# Shaping a minibinder for an AAA ATPase

A lysine projects from a helix at this binding site, with a histidine beside it and hydrophobic side chains nearby. The target is an AAA-family ATPase from Enterobacterales, possibly a single domain of it.

Target sequence: MNSIFYLERNFMHGDRTYTETELLAASTHIVVLAEPGGGKTDLMKSIAQKLNTSVLNASVFAYVGADKENSSLIIDAVDEVARIDQSGIHKLLALARTSKPNRVIMSSRSSEWGLASTSIFEKFLGVSPMIVRLREFDQETL

Starting 81-residue minibinder: SLRNLAAEVSVLAEFVEEEKLDIPEFRTMLNGLRRDLRRFRAANRAARAASGTAQDEADARLIDELQRELDELRRILEAQQ

Backbone model:
């Protein structure tokens, strides 16, 4: 679904700011960290639209899996699975691996993603993810 | 789904063979998969008691196969600890 009211977002990687287009050009494997209520789901839909695919909530993905091999996987709210099941991220990444994706983009709350999560991502998918923080809107952009 | 569980078990077995996981990672994933399989077995037993379709019987066989695989992985983990 197109969001008529969606404003393109920016991301922080260290001290550097990226647009959505710059981010997608910079890496095939990305983890977007956001605060609650920061517009994470609408962002993931925008990214999926740019890549001609759809977004799956992590709980749904964990249940249904990926449709095709060599797909772009856009998985929203990975923290929801990890919070309720200590093995949740392991199982989700194992399942993602079986589809042999060309691109993986995940979102999580900042508080729920750490170095252990990044290490497991690298082990299961074979690529170190680019970890970025979703830049919040300031009053001038709202 | 039981198909997703089978895929996850296959990935764990591959990673254990290739020694890609440290012991805490191996234990965490193994325990989660064992819990999931217990849940599928319980649901399968209830379904077979109620009506017992051909699919329910096929699932029971897959559940038994996955149990054997997880039991072997547990023995490997115990030998590493």
């Amino acid at each position: 679904m197109n969001s008529i009211f969606y404003l393109e977002r920016n991301f922080m990687h260290g001290d550097r700011t990226y647009t959505e287009t710059e981010l997608l050009a910079a890496s095939t494997h990305i983890v977007v960290l956001a605060e609650p209520g920061g517009g994470k789901t609408d962002l993931m839909k925008s990214i999926a639209q740019k890549l001609n695919t759809s977004v799956l909530n992590a709980s749904v993905f964990a249940y249904v899996g990926a449709d095709k091999e060599n797909s772009s996987l856009i998985i929203d709210a990975v923290d929801e699975v990890a919070r309720i099941d200590q093995s949740g991220i392991h199982k989700l990444l194992a399942l993602a691996r079986t589809s042999k994706p060309n691109r993986v983009i995940m979102s999580s709350r900042s508080s729920e993603w750490g170095l252990a999560s990044t290490s497991i991502f690298e082990k299961f998918l074979g690529v170190s993810p680019m970890i970025v923080r979703l830049r919040e809107f300031d009053q001038e952009t709202l | 789904s039981l198909r997703n569980l089978a895929a996850e078990v296959s990935v764990l077995a591959e990673f254990v063979e290739e020694e890609k996981l440290d012991i805490p990672e191996f234990r965490t994933m193994l325990n989660g998969l064992r819990r999931d399989l217990r849940r599928f077995r319980a649901a399968n037993r209830a379904a077979r008691a109620a009506s017992g379709t051909a699919q329910d019987e096929a699932d029971a066989r897959l559940i038994d196969e996955l149990q054997r695989e997880l039991d072997e992985l547990r023995r490997i983990l115990e030998a590493q600890q």

Every structure and binding outcome here comes from computer prediction, not measurement. Each mutant is made from the current lead, initially the starting design, and compared with it. Mutations always refer to the binder.

## 1. p.Glu25Arg + p.Met29Leu

Would p.Glu25Arg + p.Met29Leu tighten or loosen the predicted grip? Loosen it greatly, leaving no reliable binding geometry. In the lead's second helix, Glu25 forms a salt bridge with target Lys123, and Met29 rests against target His90 and Phe124. Arginine reverses the charge and leucine shortens the reach, so either could be responsible.

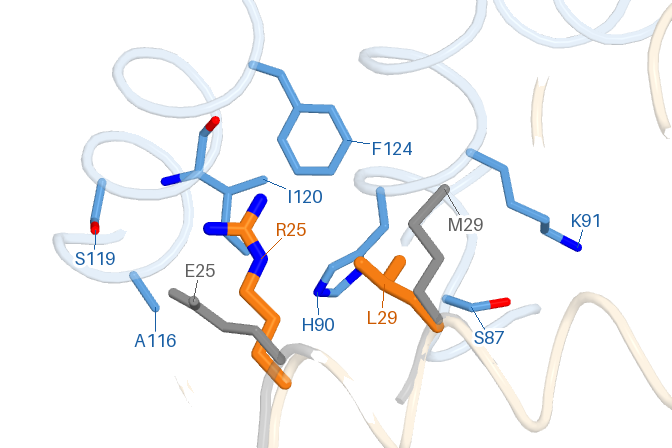
Mutations p.Glu25Arg + p.Met29Leu are overlaid on the earlier pose, with old side chains gray, new ones orange and target residues, including His90, Ile120 and Phe124, blue. These views use one predicted model apiece and draw its polar contacts as dashes; the text follows the consensus of the predictions, so the two can differ.

## 2. p.Asp36Glu

Is p.Asp36Glu predicted to be beneficial, detrimental or neutral? Strongly detrimental. Asp36, on the second helix, pairs with target Lys91 while lying near the similarly charged target Asp85. Glutamate keeps the charge, yet the mutant finds no dependable placement, suggesting that side-chain length matters here.

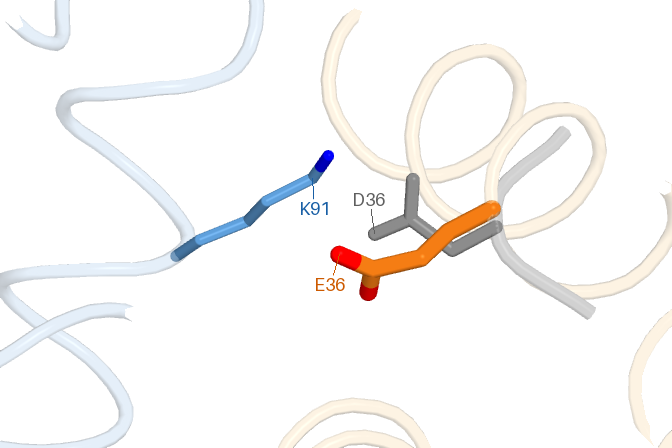
Mutation p.Asp36Glu is shown with target Lys91.

## 3. p.Glu14Leu

Which way does p.Glu14Leu shift predicted affinity? Sharply downward. Glu14, on the first helix, makes a salt bridge with target Arg97. Leucine puts a purely nonpolar group beside that charge, which may be a poor match, although the mutant's position is too uncertain to tell.

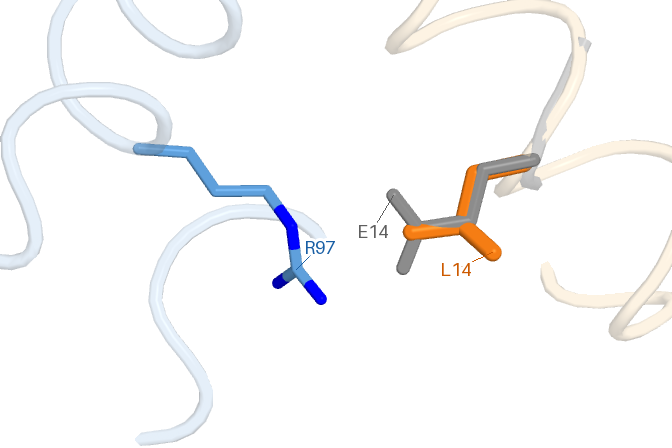
Mutation p.Glu14Leu is overlaid on the earlier pose beside target Arg97.

## 4. p.Asn4Ser

Does p.Asn4Ser help, hurt or leave modelled binding unchanged? It hurts. Asn4, early in the first helix, hydrogen-bonds to the backbone of target Ala62 and Tyr63 and touches target Leu95. Serine keeps the Leu95 contact but bonds to the target's Val64 backbone instead, while binder Ser1 gains a main-chain bond with Tyr63. These replacements apparently do not make up for the longer amide.

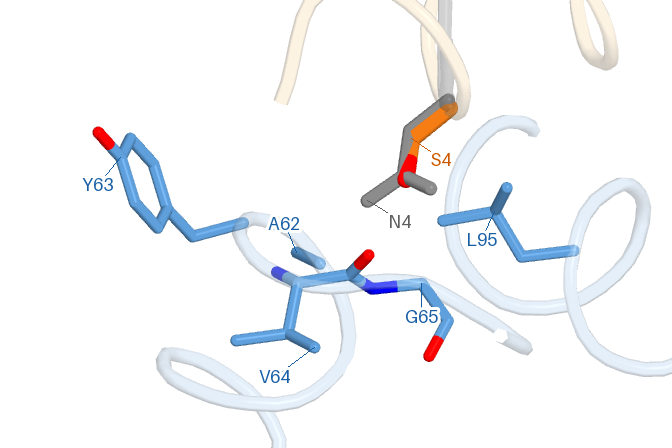
Mutation p.Asn4Ser is shown with target Ala62, Tyr63, Val64 and Leu95.

## 5. p.Arg35Leu

Is the p.Arg35Leu mutant expected to bind better or worse than the current lead? Far worse, with no trustworthy pose. Arg35, on the second helix, forms a salt bridge with target Asp85 but also sits near positive target Lys91. Leucine removes both attraction and repulsion, and the attraction seems to matter more.

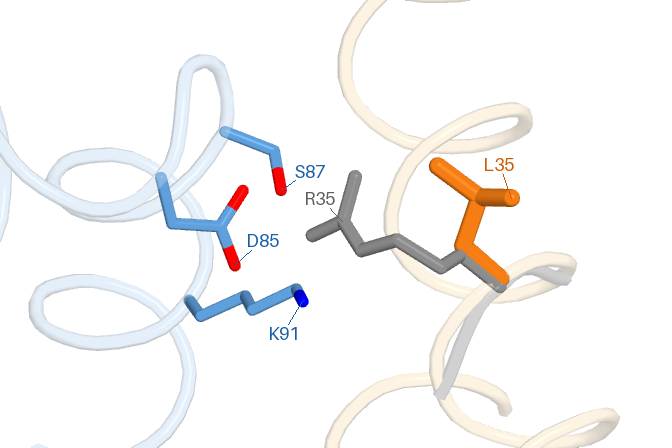
Mutation p.Arg35Leu is shown with target Asp85, Ser87 and Lys91.

## 6. p.Glu25Asp

Would p.Glu25Asp tighten or loosen the modelled hold? Loosen it severely, and the binder's placement becomes uncertain. Aspartate retains the charge with which Glu25 meets target Lys123 but is one carbon shorter. Charge alone appears insufficient, perhaps because the side chain needs its full length to reach the target.

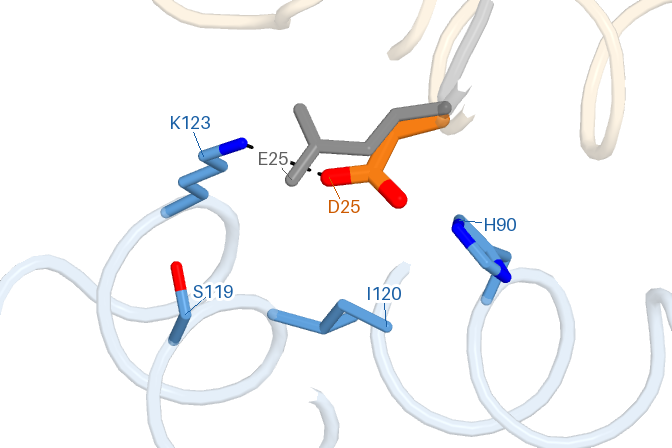
Mutation p.Glu25Asp is shown with target His90, Ile120 and Lys123.

## 7. p.Phe15Gln

Which label fits the prediction for p.Phe15Gln: beneficial, detrimental or neutral? Detrimental, by a wide margin. Phe15, on the first helix, lies against target Arg97, Lys123 and Phe124. A nonpolar ring suits both another ring and the hydrocarbon stems of basic residues. Glutamine probably cannot supply that surface, and no convincing complex emerges.

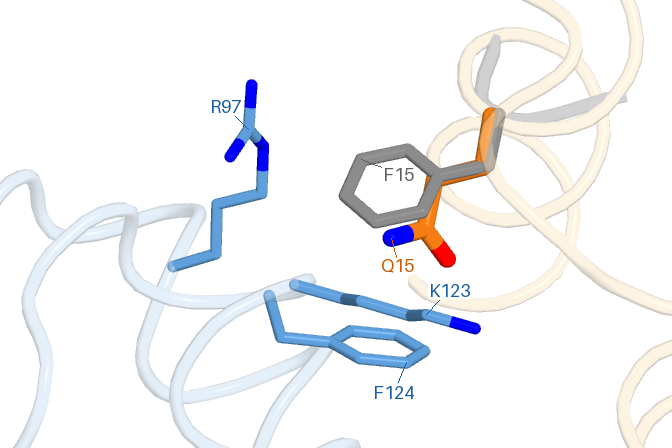
Mutation p.Phe15Gln is overlaid on the earlier pose near target Arg97, Lys123 and Phe124.

## 8. p.Thr28Ile

In which direction does p.Thr28Ile move computed affinity? Upward, and this mutant becomes the current lead. Thr28, on the second helix, nestles against target Gln86, Ser87 and His90, and isoleucine meets the same residues. It keeps threonine's branching but trades the hydroxyl for more hydrocarbon, plausibly filling the space better.

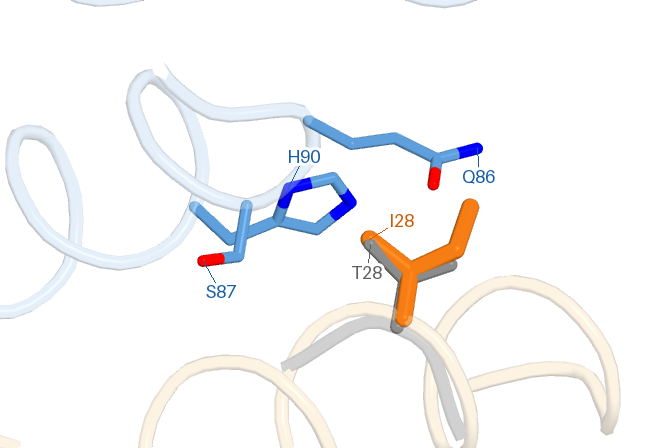
Mutation p.Thr28Ile is shown with target Gln86, Ser87 and His90.

## 9. p.Arg3His

Is p.Arg3His likely to help, hurt or do neither? It is predicted to hurt badly. Arg3, near the start of the first helix, only grazes target Asp67. Histidine, shorter and mostly uncharged, makes no lasting contact, and binder Glu25 loses touch with target Ile120. Such small changes do not explain so large a drop.

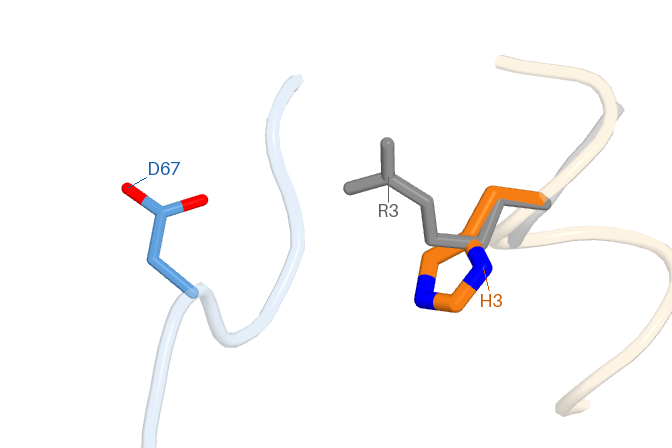
Mutation p.Arg3His is shown with target Asp67.

## 10. p.Ile28Asn

Would the p.Ile28Asn mutant bind better or worse than the current lead? Much worse, by prediction, without a settled pose. A polar amide replaces the branched hydrocarbon facing target Gln86, Ser87 and His90. With isoleucine ahead of both threonine and asparagine, this spot seems to favor nonpolar packing despite its polar neighbors.

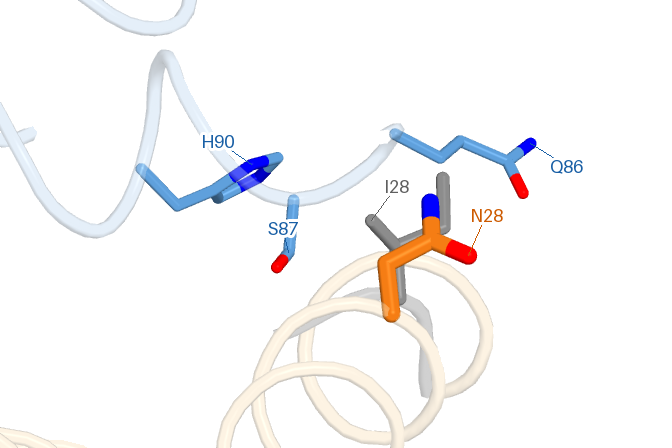
Mutation p.Ile28Asn is shown with target Gln86, Ser87 and His90.

## 11. p.Glu8Trp + p.Ile28Asn

Does p.Glu8Trp + p.Ile28Asn tighten or loosen the computed grip? It loosens it greatly, and the docking is unreliable. Glu8, on the first helix, lies along target Lys91 and Leu95, where tryptophan might be crowded. However, p.Ile28Asn causes a large drop by itself, so this shows only that tryptophan does not rescue it.

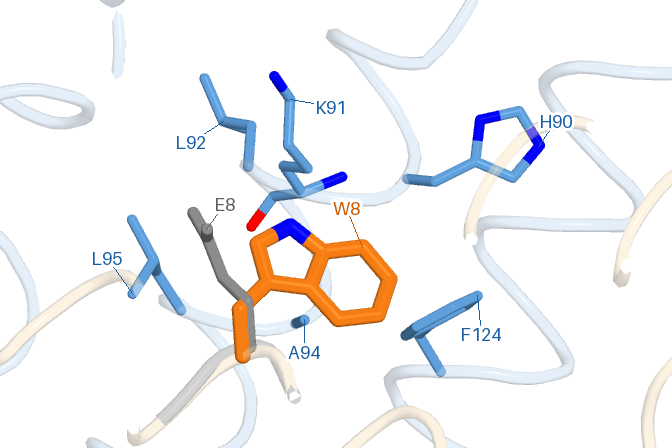
Mutation p.Glu8Trp is overlaid on the earlier pose near target Lys91, Ala94 and Leu95.

## 12. p.Leu33Pro

Does the prediction make p.Leu33Pro beneficial, detrimental or neutral? Highly detrimental, with no credible bound arrangement. Leu33 leans on target Lys91 from the second helix. Proline shortens the side chain and cannot donate a helical backbone hydrogen bond, so it may distort the helix as well as remove packing.

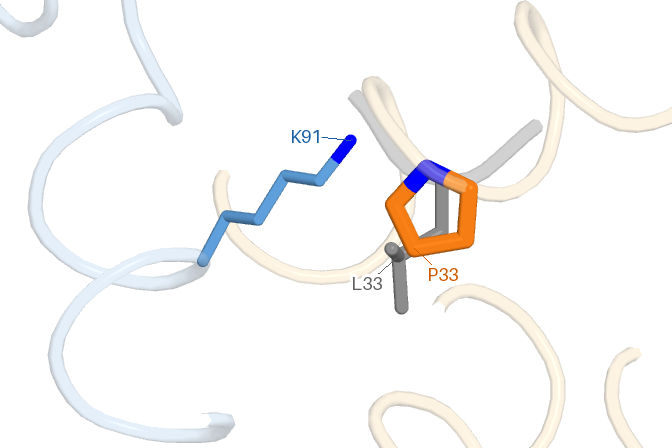
Mutation p.Leu33Pro is shown with target Lys91.

## 13. p.Asn4Tyr + p.Phe15Tyr

Which way does p.Asn4Tyr + p.Phe15Tyr push predicted affinity? Steeply downward, leaving the pose in doubt. One tyrosine replaces the compact amide bonded to the backbone of target Ala62 and Tyr63. The other adds a hydroxyl to the ring facing target Arg97, Lys123 and Phe124. Either could fit poorly, and their effects cannot be separated.

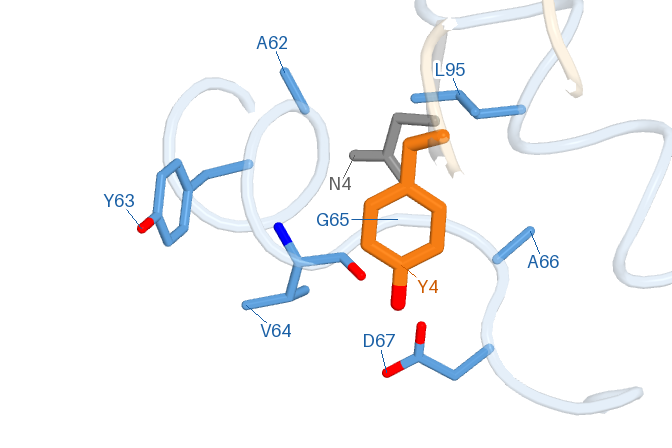
Mutation p.Asn4Tyr is overlaid on the earlier pose near target Ala62, Tyr63, Val64 and Leu95.

## 14. p.Met29Phe

Does p.Met29Phe help or hurt modelled binding, or is it neutral? It helps, and joins Ile28 in the current lead. Phenylalanine keeps methionine's contacts with target His90 and Phe124 and also reaches target Lys91, probably filling this aromatic patch more completely. Binder Asp36 is no longer close to target Asp85. Binder Glu25 leaves target Lys123 to hydrogen-bond with His90, so that salt bridge appears dispensable.

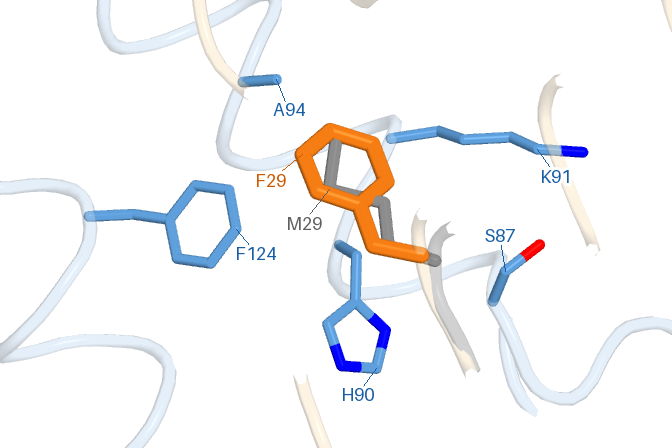
Mutation p.Met29Phe is shown with target His90, Lys91, Ala94 and Phe124.

## 15. p.Ser1Met

Should the p.Ser1Met mutant bind better or worse than the current lead? Better, according to the prediction, so Met1 is carried forward. Serine at the binder's N-terminus scarcely reaches target Tyr63, whereas the longer, nonpolar methionine settles against it, a plausible source of the gain. Binder Glu25 meanwhile switches from target His90 back to target Lys123.

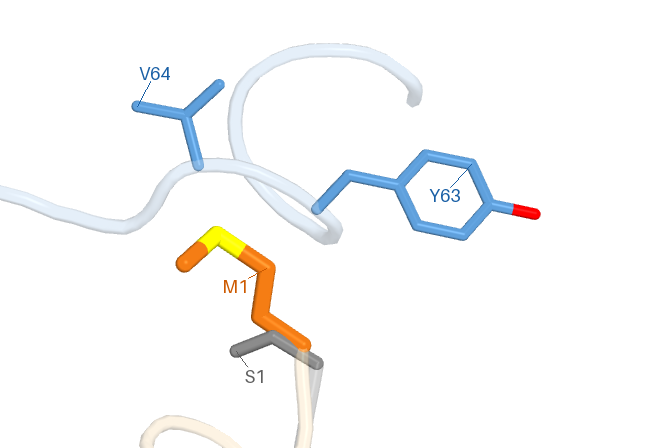
Mutation p.Ser1Met is shown with target Tyr63 and Val64.

## 16. p.Glu8Gln + p.Glu14Tyr

Would p.Glu8Gln + p.Glu14Tyr tighten or loosen the predicted grip? Tighten it, and both mutations are kept. Gln8 preserves glutamate's packing against target Lys91 and Leu95, adds target Ala94, and hydrogen-bonds to the Lys91 backbone, as an amide donor can. Tyr14 gives up the salt bridge with target Arg97 and only brushes it. Losing that bridge therefore cannot fully explain the result with leucine.

Elsewhere, binder Phe26 meets target Phe124, and binder Lys20 is no longer near the like charge of Arg97. Binder Glu25 trades target Lys123 for target His90 and Ala116. Neither mutation is tested alone, so the credit belongs to the pair.

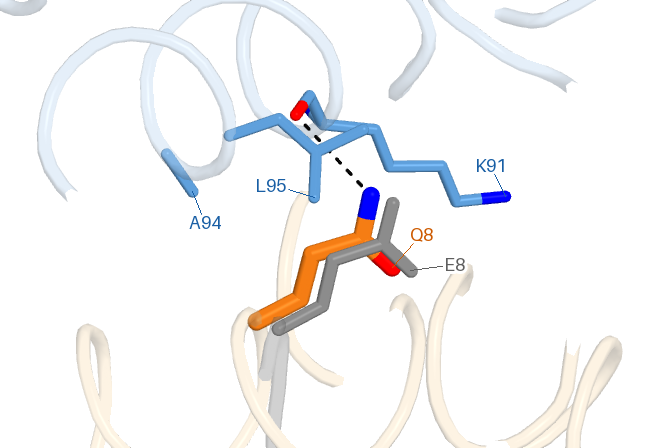
Mutation p.Glu8Gln is shown with target Lys91, Ala94 and Leu95.

## What the target wants

The best design carries p.Ser1Met + p.Glu8Gln + p.Glu14Tyr + p.Thr28Ile + p.Met29Phe. It is predicted to bind far better than the starting design, with a confidently modelled interface.

Final sequence: MLRNLAAQVSVLAYFVEEEKLDIPEFRIFLNGLRRDLRRFRAANRAARAASGTAQDEADARLIDELQRELDELRRILEAQQ

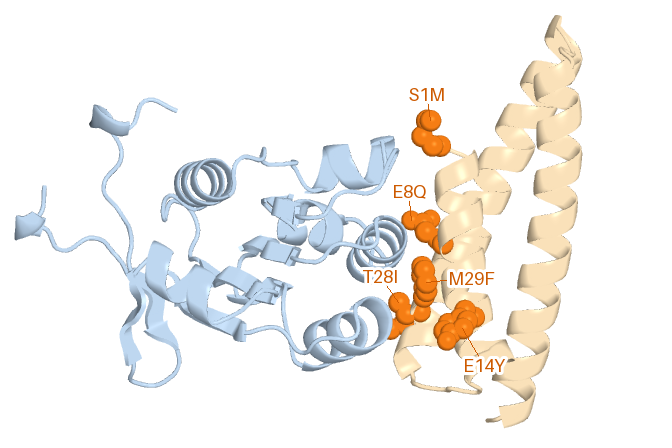
The whole final complex shows the target in pale blue, the binder in pale orange and side chains that differ from the start as orange spheres.

The predictions favor a hydrophobic center around target Phe124, supplied by binder Val11, Phe15, Phe26 and Phe29. Beside it, they favor branched, nonpolar Ile28 against target Gln86, Ser87 and His90, and Leu33 against target Lys91. At the binder's N-terminal end, Met1 covers target Tyr63, while Arg3 and Asn4 hydrogen-bond to the target backbone. Gln8 adds another backbone bond and is favored in combination with Tyr14.

Charged positions appear to need the right length as well as the right sign. Binder Arg35 pairs with target Asp85, Asp36 with target Lys91, and the long acid Glu25 with either target His90 or Lys123.

The predictions argue against polar amides at binder positions 15 and 28, swapping acid lengths at 25 or 36, leucine at 14 or 35, histidine at 3, serine at 4 and proline at 33.